# Nanobody design against a HicA family toxin

The target was a HicA family addiction module toxin from the Terrabacteria group.

Target sequence: MKYKTLVARVRKAAKAKDVPFEMRRQKGSHQVWTCGATPVTIPKHKEINEITAESICKALETELGEKWWR

Starting nanobody, numbered sequentially along the chain: QVQLVESGGGLVQPGGSLRLSCAASGFTFPDLQDTWVRQAPGKGPEWIATIEKDDDPLYDDSTKGRFTISRDNAKNTLYLQMTSLKPEDTALYYCAKEAGPSYKSKSRYRFYRGPGTQVTVSS

Co-folded model of the target and the binder:
């Protein structure tokens, strides 16, 4: 999955839930974002492997709902 | 069994200081992100600070320079040193920790939260 696709999907879901989604810091490819009160690390690579992308989505279920990305 | 217990809250005057603690059990350290969150009456939860697995801290801009997150991995304890406290800092403060080092387990993707400790800043 492309980085741009993952970020766009989270942003769309966060907007639908009226939850802020903000990048807080980047060190190289290591990005820390917050979705509501929940921090999540997203690697800024052109392609993100599907296991990593799913782990990021699962970390945000508290904010965006169970299985929100499906 | 995962448990988080916050302590160190109380009533302080504006400009005062407090040190909050979050004692954790049932977690494997030190590879986790640890987070402080606060919630004021009638408001949603507010992210305050995260300490990353390399002990590198990250702060929300509203408290940056006044609050310091730290942890002692040998004691499984997370800290929040608060200074220059303001009435708008009045809230329930709680810690959140990611369960275990294995993020592939569905039960281990959840952040666990404690019951919190009340901080009240008032004259």
């Amino acid at each position: 999955m492309k980085y741009k696709t993952l970020v766009a999907r989270v942003r769309k879901a966060a907007k639908a839930k009226d939850v802020p989604f903000e990048m807080r810091r980047q060190k190289g490819s290591h990005q820390v974002w917050t979705c509501g009160a929940t921090p999540v690390t997203i690697p800024k690579h052109k392609e993100i492997n599907e296991i990593t992308a799913e782990s990021i989505c699962k970390a945000l279920e508290t904010e965006l709902g169970e299985k929100w990305w499906r | 069994q995962v448990q988080l217990v916050e302590s160190g809250g109380g009533l302080v005057q504006p400009g005062g200081s407090l040190r909050l603690s979050c004692a954790a059990s049932g977690f494997t350290f030190p590879d986790l992100q640890d987070t402080w969150v606060r919630q004021a009456p009638g408001k949603g939860p507010e992210w305050i600070a995260t300490i990353e697995k390399d002990d590198d801290p990250l702060y929300d801009d509203s408290t940056k320079g006044r609050f310091t997150i730290s942890r002692d991995n040998a004691k499984n304890t997370l800290y929040l040193q608060m200074t220059s406290l303001k009435p708008e800092d009045t809230a329930l403060y709680y810690c959140a920790k990611e369960a275990g080092p294995s993020y592939k387990s569905k039960s281990r993707y959840r952040f666990y939260r404690g019951p919190g400790t009340q901080v009240t800043v008032s004259s």

All structures and outcomes were computed predictions, with no confirmation by experiment.

1. The first round modeled leucine in place of Gln33, alanine in place of Lys106 and glutamate in place of Ser107, which appeared to enhance binding. In CDR1, Gln33 had hydrogen-bonded to target Thr41, whereas Leu33 lay against target Pro39 and Val40, a plausible nonpolar match. Neither CDR3 position made steady contact before or after, but the mutations were not separated. All three entered the template, the best design so far.

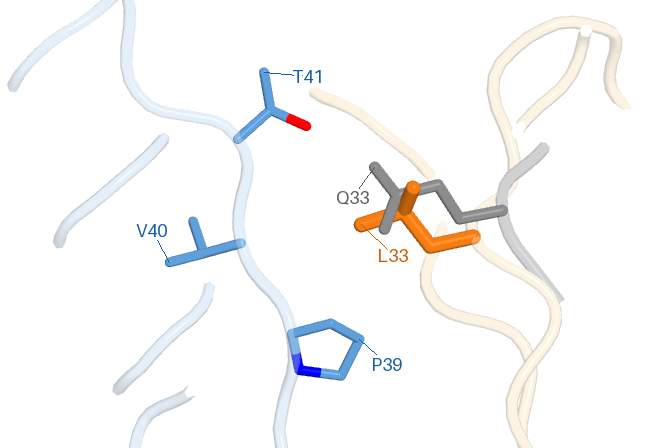
Leucine (orange) in place of Gln33 (gray), with target Pro39, Val40 and Thr41 in blue. In every panel, a dashed line is a polar contact in that particular model; a bond that most other predictions lack is treated as absent in the text.

2. With valine in place of Glu52 and leucine in place of Glu98, the predicted binding outlook was negative. In CDR2, Glu52 had formed a salt bridge to target Arg25 and a hydrogen bond to target His30. In a shifted pose, Val52 met target Val32 and Leu98 met target Val40, perhaps too little to compensate. The template was kept.

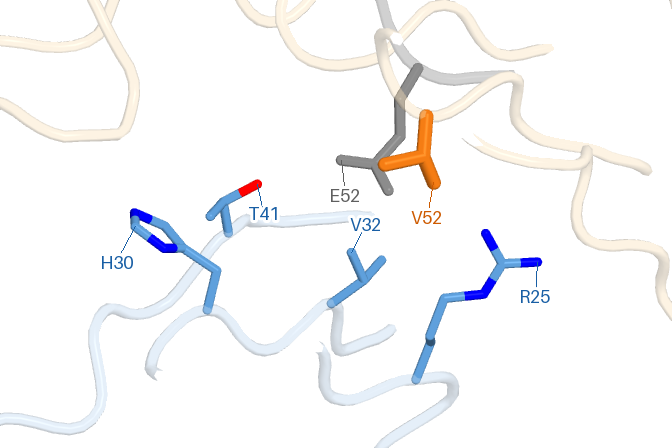
Valine in place of Glu52, with target Arg25, His30 and Val32.

3. Arginine in place of Thr35 and tryptophan in place of Tyr103 greatly weakened modeled binding. Position 35 still touched target Pro39, while the CDR3 ring moved from target Ile51 to Thr41. A long, charged side chain beside proline may have been costly. Neither mutation was retained.

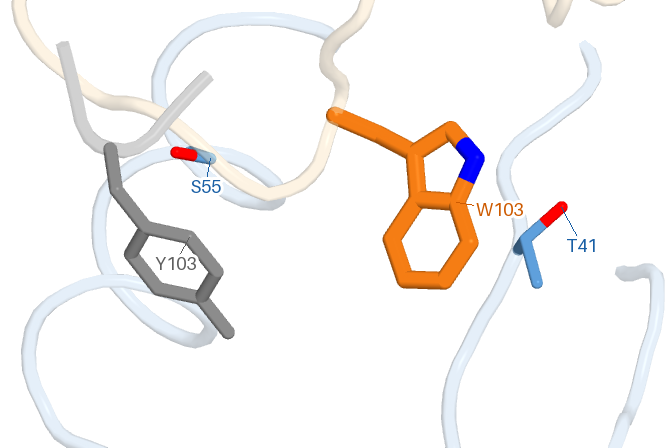
Tryptophan in place of Tyr103, with target Thr41 and Ser55 and the old binder overlaid on the new pose.

4. Adding alanine in place of Pro57 and phenylalanine in place of Tyr109 was expected to make binding weaker. Ala57 preserved a backbone hydrogen bond to target Arg25. Tyr109 in CDR3 had hydrogen-bonded to target Ser55 and rested against target Lys58; phenylalanine, lacking the hydroxyl, only grazed that serine. The template stood.

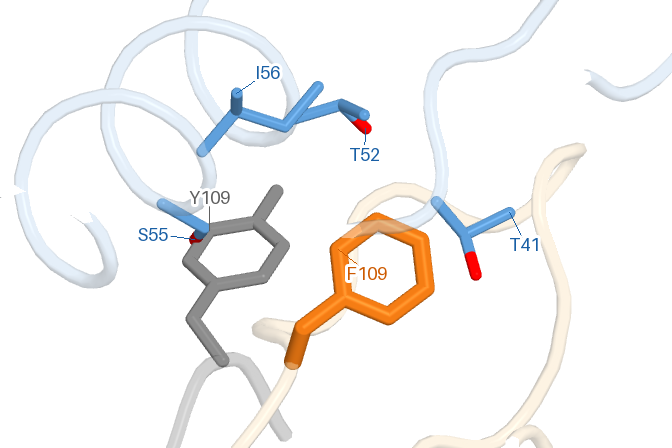
Phenylalanine in place of Tyr109, with target Thr52, Ser55 and Ile56 and the old binder overlaid on the new pose.

5. Tryptophan in place of Leu58 with glutamine in place of Tyr109 was predicted to be very unfavorable. Trp58 in CDR2 kept the same target partners, Arg24, Arg25 and Val32, but the pose moved and Gln109 only skimmed the target helix. Extra bulk or the missing ring could have been responsible. Both mutations were dropped.

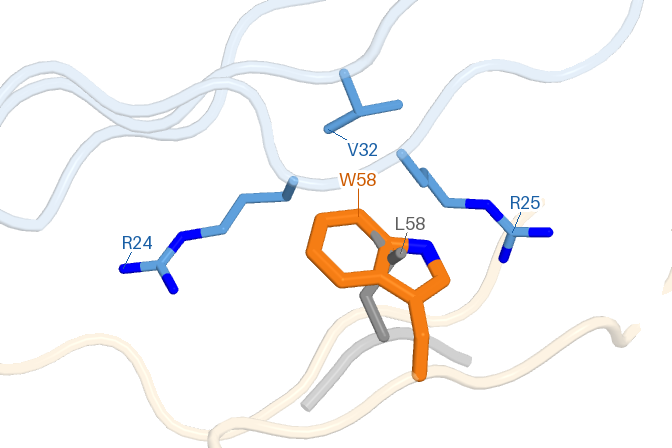
Tryptophan in place of Leu58, with target Arg24, Arg25 and Val32.

6. This round modeled tyrosine in place of Leu33 and isoleucine in place of Tyr109, which appeared to impair binding severely. Tyr33 gave up target Pro39 and Val40 for hydrogen bonds to target Thr41. Ile109 touched target Ser55 and Ala59 without the former hydrogen bond. The new polar contacts apparently did not offset these losses, and the template was unchanged.

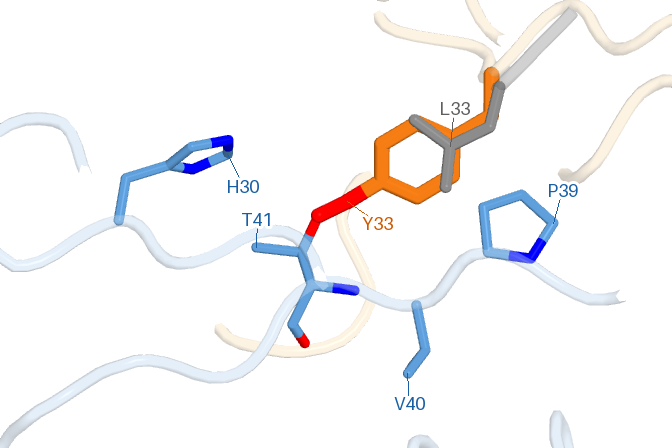
Tyrosine in place of Leu33, with target Pro39, Val40 and Thr41.

7. For isoleucine in place of Thr35 and asparagine in place of Glu52, the computed outlook was strongly negative. Thr35 had contacted target Pro39, and neutral asparagine could not reproduce the salt bridge to target Arg25. No reliable arrangement emerged to explain the result, and the pair was discarded.

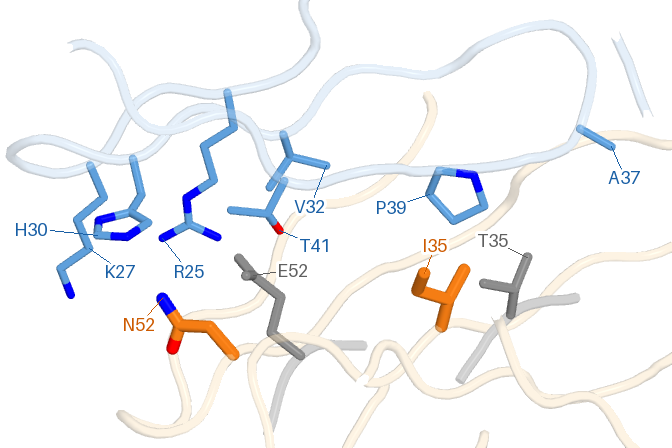
Asparagine in place of Glu52 and isoleucine in place of Thr35, with target Arg25, His30 and Pro39.

8. Serine in place of Glu52 and glutamine in place of Glu98 weakened predicted binding. Ser52 made no lasting contact, probably being too short to reach target Arg25 and His30, and position 98 stayed marginal. The binder shifted, separating its Thr50 from target Pro39. Neither mutation was kept.

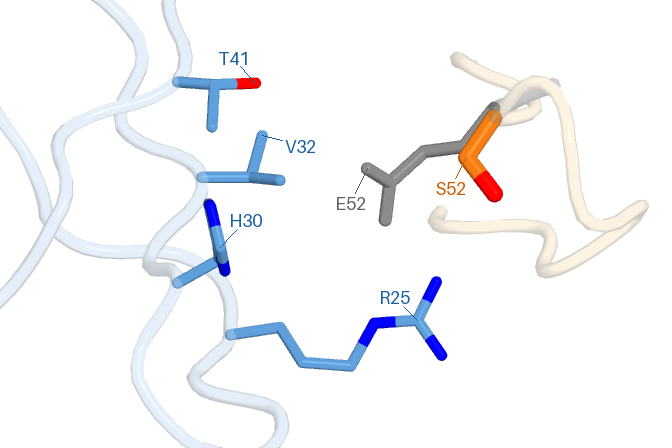
Serine in place of Glu52, with target Arg25, His30 and Val32.

9. Adding tryptophan in place of Thr50, glutamine in place of Leu58 and glutamine in place of Tyr109 was expected to make binding much weaker. The original residues had touched target Pro39, the strand surface around target Val32 and the target helix, respectively. The variant could not be placed reliably, leaving the cause unresolved, and was set aside.

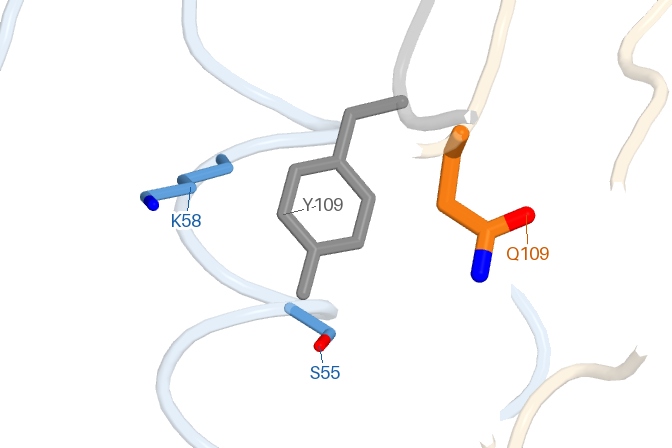
Glutamine in place of Tyr109, overlaid on the earlier pose with target Ser55 and Lys58.

10. Leucine in place of Glu52 with valine in place of Ala99 was predicted to be highly favorable. Position 52 exchanged its polar bonds for packing against target Lys27 and Val32. As the pose shifted, binder Leu33 also reached that valine, and framework Pro45 and Trp47 gained target Ala37 and Pro39, respectively. Leucine may have filled this surface better than the shorter valine of round 2. Position 99 had no steady contact, though an indirect contribution remained possible. This design became the template.

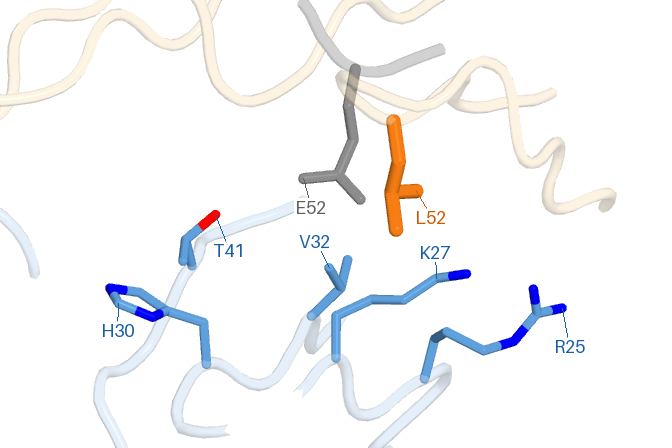
Leucine in place of Glu52, with target Arg25, Lys27, His30 and Val32.

11. Modeled next were threonine in place of Leu32, tyrosine in place of Lys53 and glutamine in place of Tyr109, which appeared to impair binding greatly. In the new template, Tyr109 nestled against target Thr41, Thr52 and Ile56, with a backbone hydrogen bond to target Ser55. None of the replacements held a contact and the pose moved, suggesting that the ring had been an anchor. The template was retained.

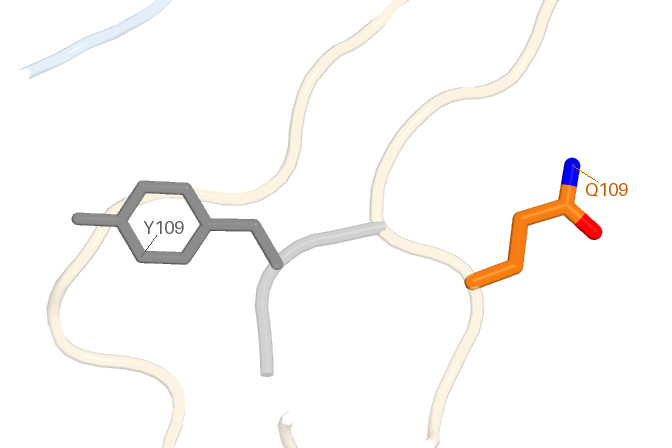
Glutamine in place of Tyr109, with the old binder overlaid on the new pose and no target residue near enough to draw.

12. With methionine in place of Glu98 and tyrosine in place of Phe111, both in CDR3, the predicted outlook was negative. Met98 still lay against target Val40 and Thr41 but lacked glutamate's hydrogen bonds to the threonine's backbone and side chain. The more polar Tyr111 kept target Ala59 while trading target Val40 for Thr38. Either loss might have mattered, and neither mutation advanced.

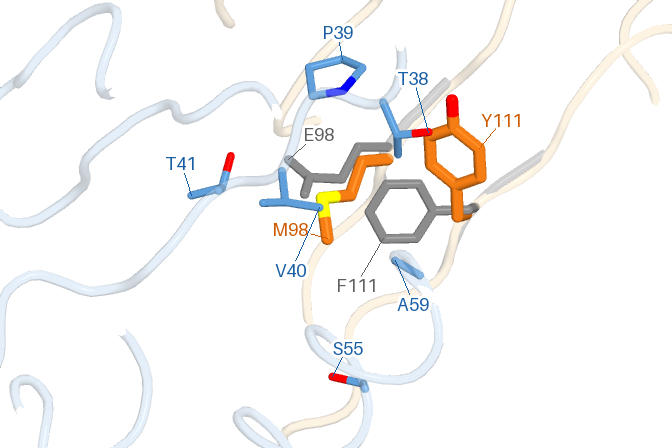
Methionine in place of Glu98 and tyrosine in place of Phe111, with target Thr38, Val40, Thr41 and Ala59.

13. Methionine in place of Glu98 and glutamine in place of Tyr109 sharply weakened computed binding. Met98 merely brushed target Pro39 and Ala59, Gln109 disengaged, and binder Leu33 lost target Val32 and Val40. Removing both partners of target Thr41 may have loosened the neighboring interface. The template stayed.

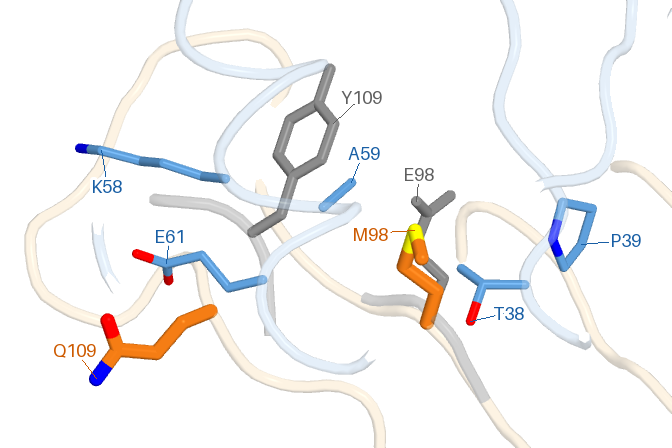
Glutamine in place of Tyr109 and methionine in place of Glu98, with target Pro39 and Ala59 and the old binder overlaid on the new pose.

14. Adding arginine in place of Leu58, phenylalanine in place of Tyr109 and tryptophan in place of Phe111 was expected to make binding far weaker. Leu58 had sat against target Arg24 and Arg25, where another positive charge could be repelled. Without a trustworthy pose, that remained conjecture. All three were dropped.

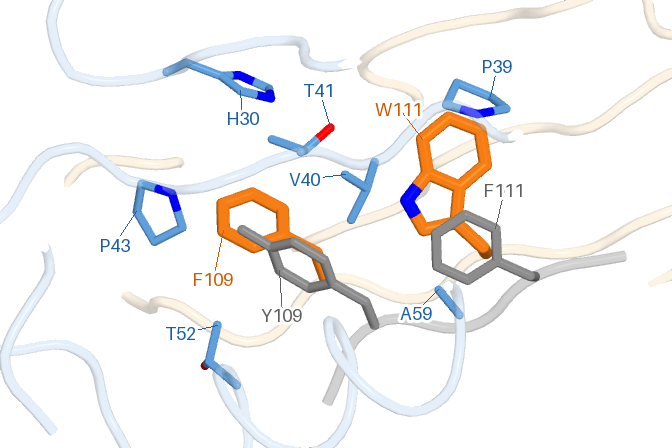
Phenylalanine in place of Tyr109 and tryptophan in place of Phe111, with target Val40, Thr41, Thr52 and Ala59.

15. Asparagine in place of Asp56 with valine in place of Tyr109 was computed to be very unfavorable. Asn56 in CDR2 touched target Arg25 but forfeited the salt bridges to it and target Lys27. Val109 kept the backbone hydrogen bond to target Ser55 without the ring's packing. Both charge and size plausibly mattered, and the template stood.

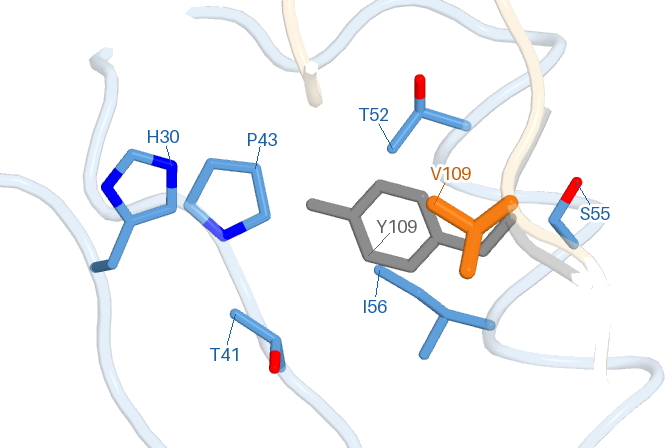
Valine in place of Tyr109, with target Thr41, Thr52, Ser55 and Ile56.

16. This round modeled valine in place of Asp54, tyrosine in place of Glu107 and leucine in place of Tyr109, which appeared to impair binding severely. Val54 lost a salt bridge to target Lys27. Glu107 had touched target Asn49 and made a backbone hydrogen bond to target Thr52, whereas Tyr107 only grazed them. Leu109 retained just target Ile56. The losses may have compounded, and the mutations were discarded.

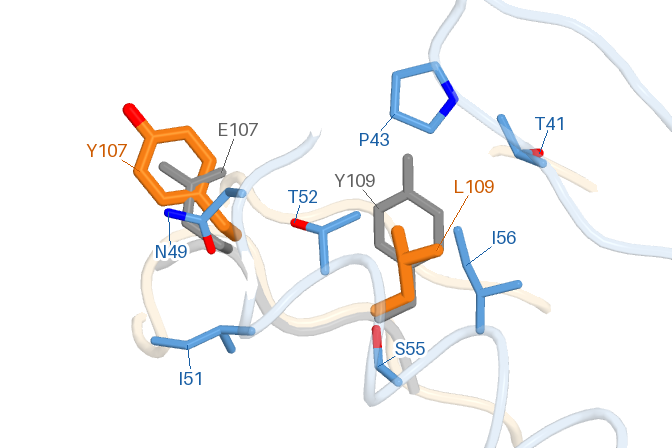
Leucine in place of Tyr109 and tyrosine in place of Glu107, with target Asn49, Thr52 and Ile56.

The best design came from round 10. It carried Leu33, Leu52, Val99, Ala106 and Glu107, had a confidently modeled interface and was predicted to bind far better than the start.

Final sequence: QVQLVESGGGLVQPGGSLRLSCAASGFTFPDLLDTWVRQAPGKGPEWIATILKDDDPLYDDSTKGRFTISRDNAKNTLYLQMTSLKPEDTALYYCAKEVGPSYKSAERYRFYRGPGTQVTVSS

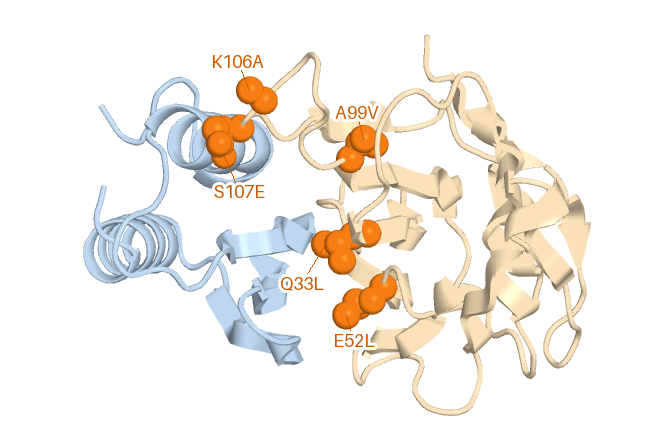
The final complex, with the target pale blue, the binder pale orange and side chains that differ from the start as orange spheres.

The predictions favored nonpolar cover for the target's strands: leucines at binder positions 33, 52 and 58 around target Val32, flanked by binder Thr35, Pro45 and Trp47. Beside that patch, they favored aspartates at 54 and 56 facing target Lys27, with the latter also pairing with target Arg25. In CDR3, they preferred Glu98 hydrogen-bonding to target Thr41, Glu107 beside target Asn49, Tyr109 between strand and helix, and Phe111 against target Val40 and Ala59.

The predictions argued against neutralizing the acids at 54, 56 or 98, enlarging Thr35, replacing Leu58 or putting valine, serine or asparagine at 52. Every variant lacking Tyr109 fared worse, even with phenylalanine there. Because mutations always came in combination, each of these preferences remained an inference.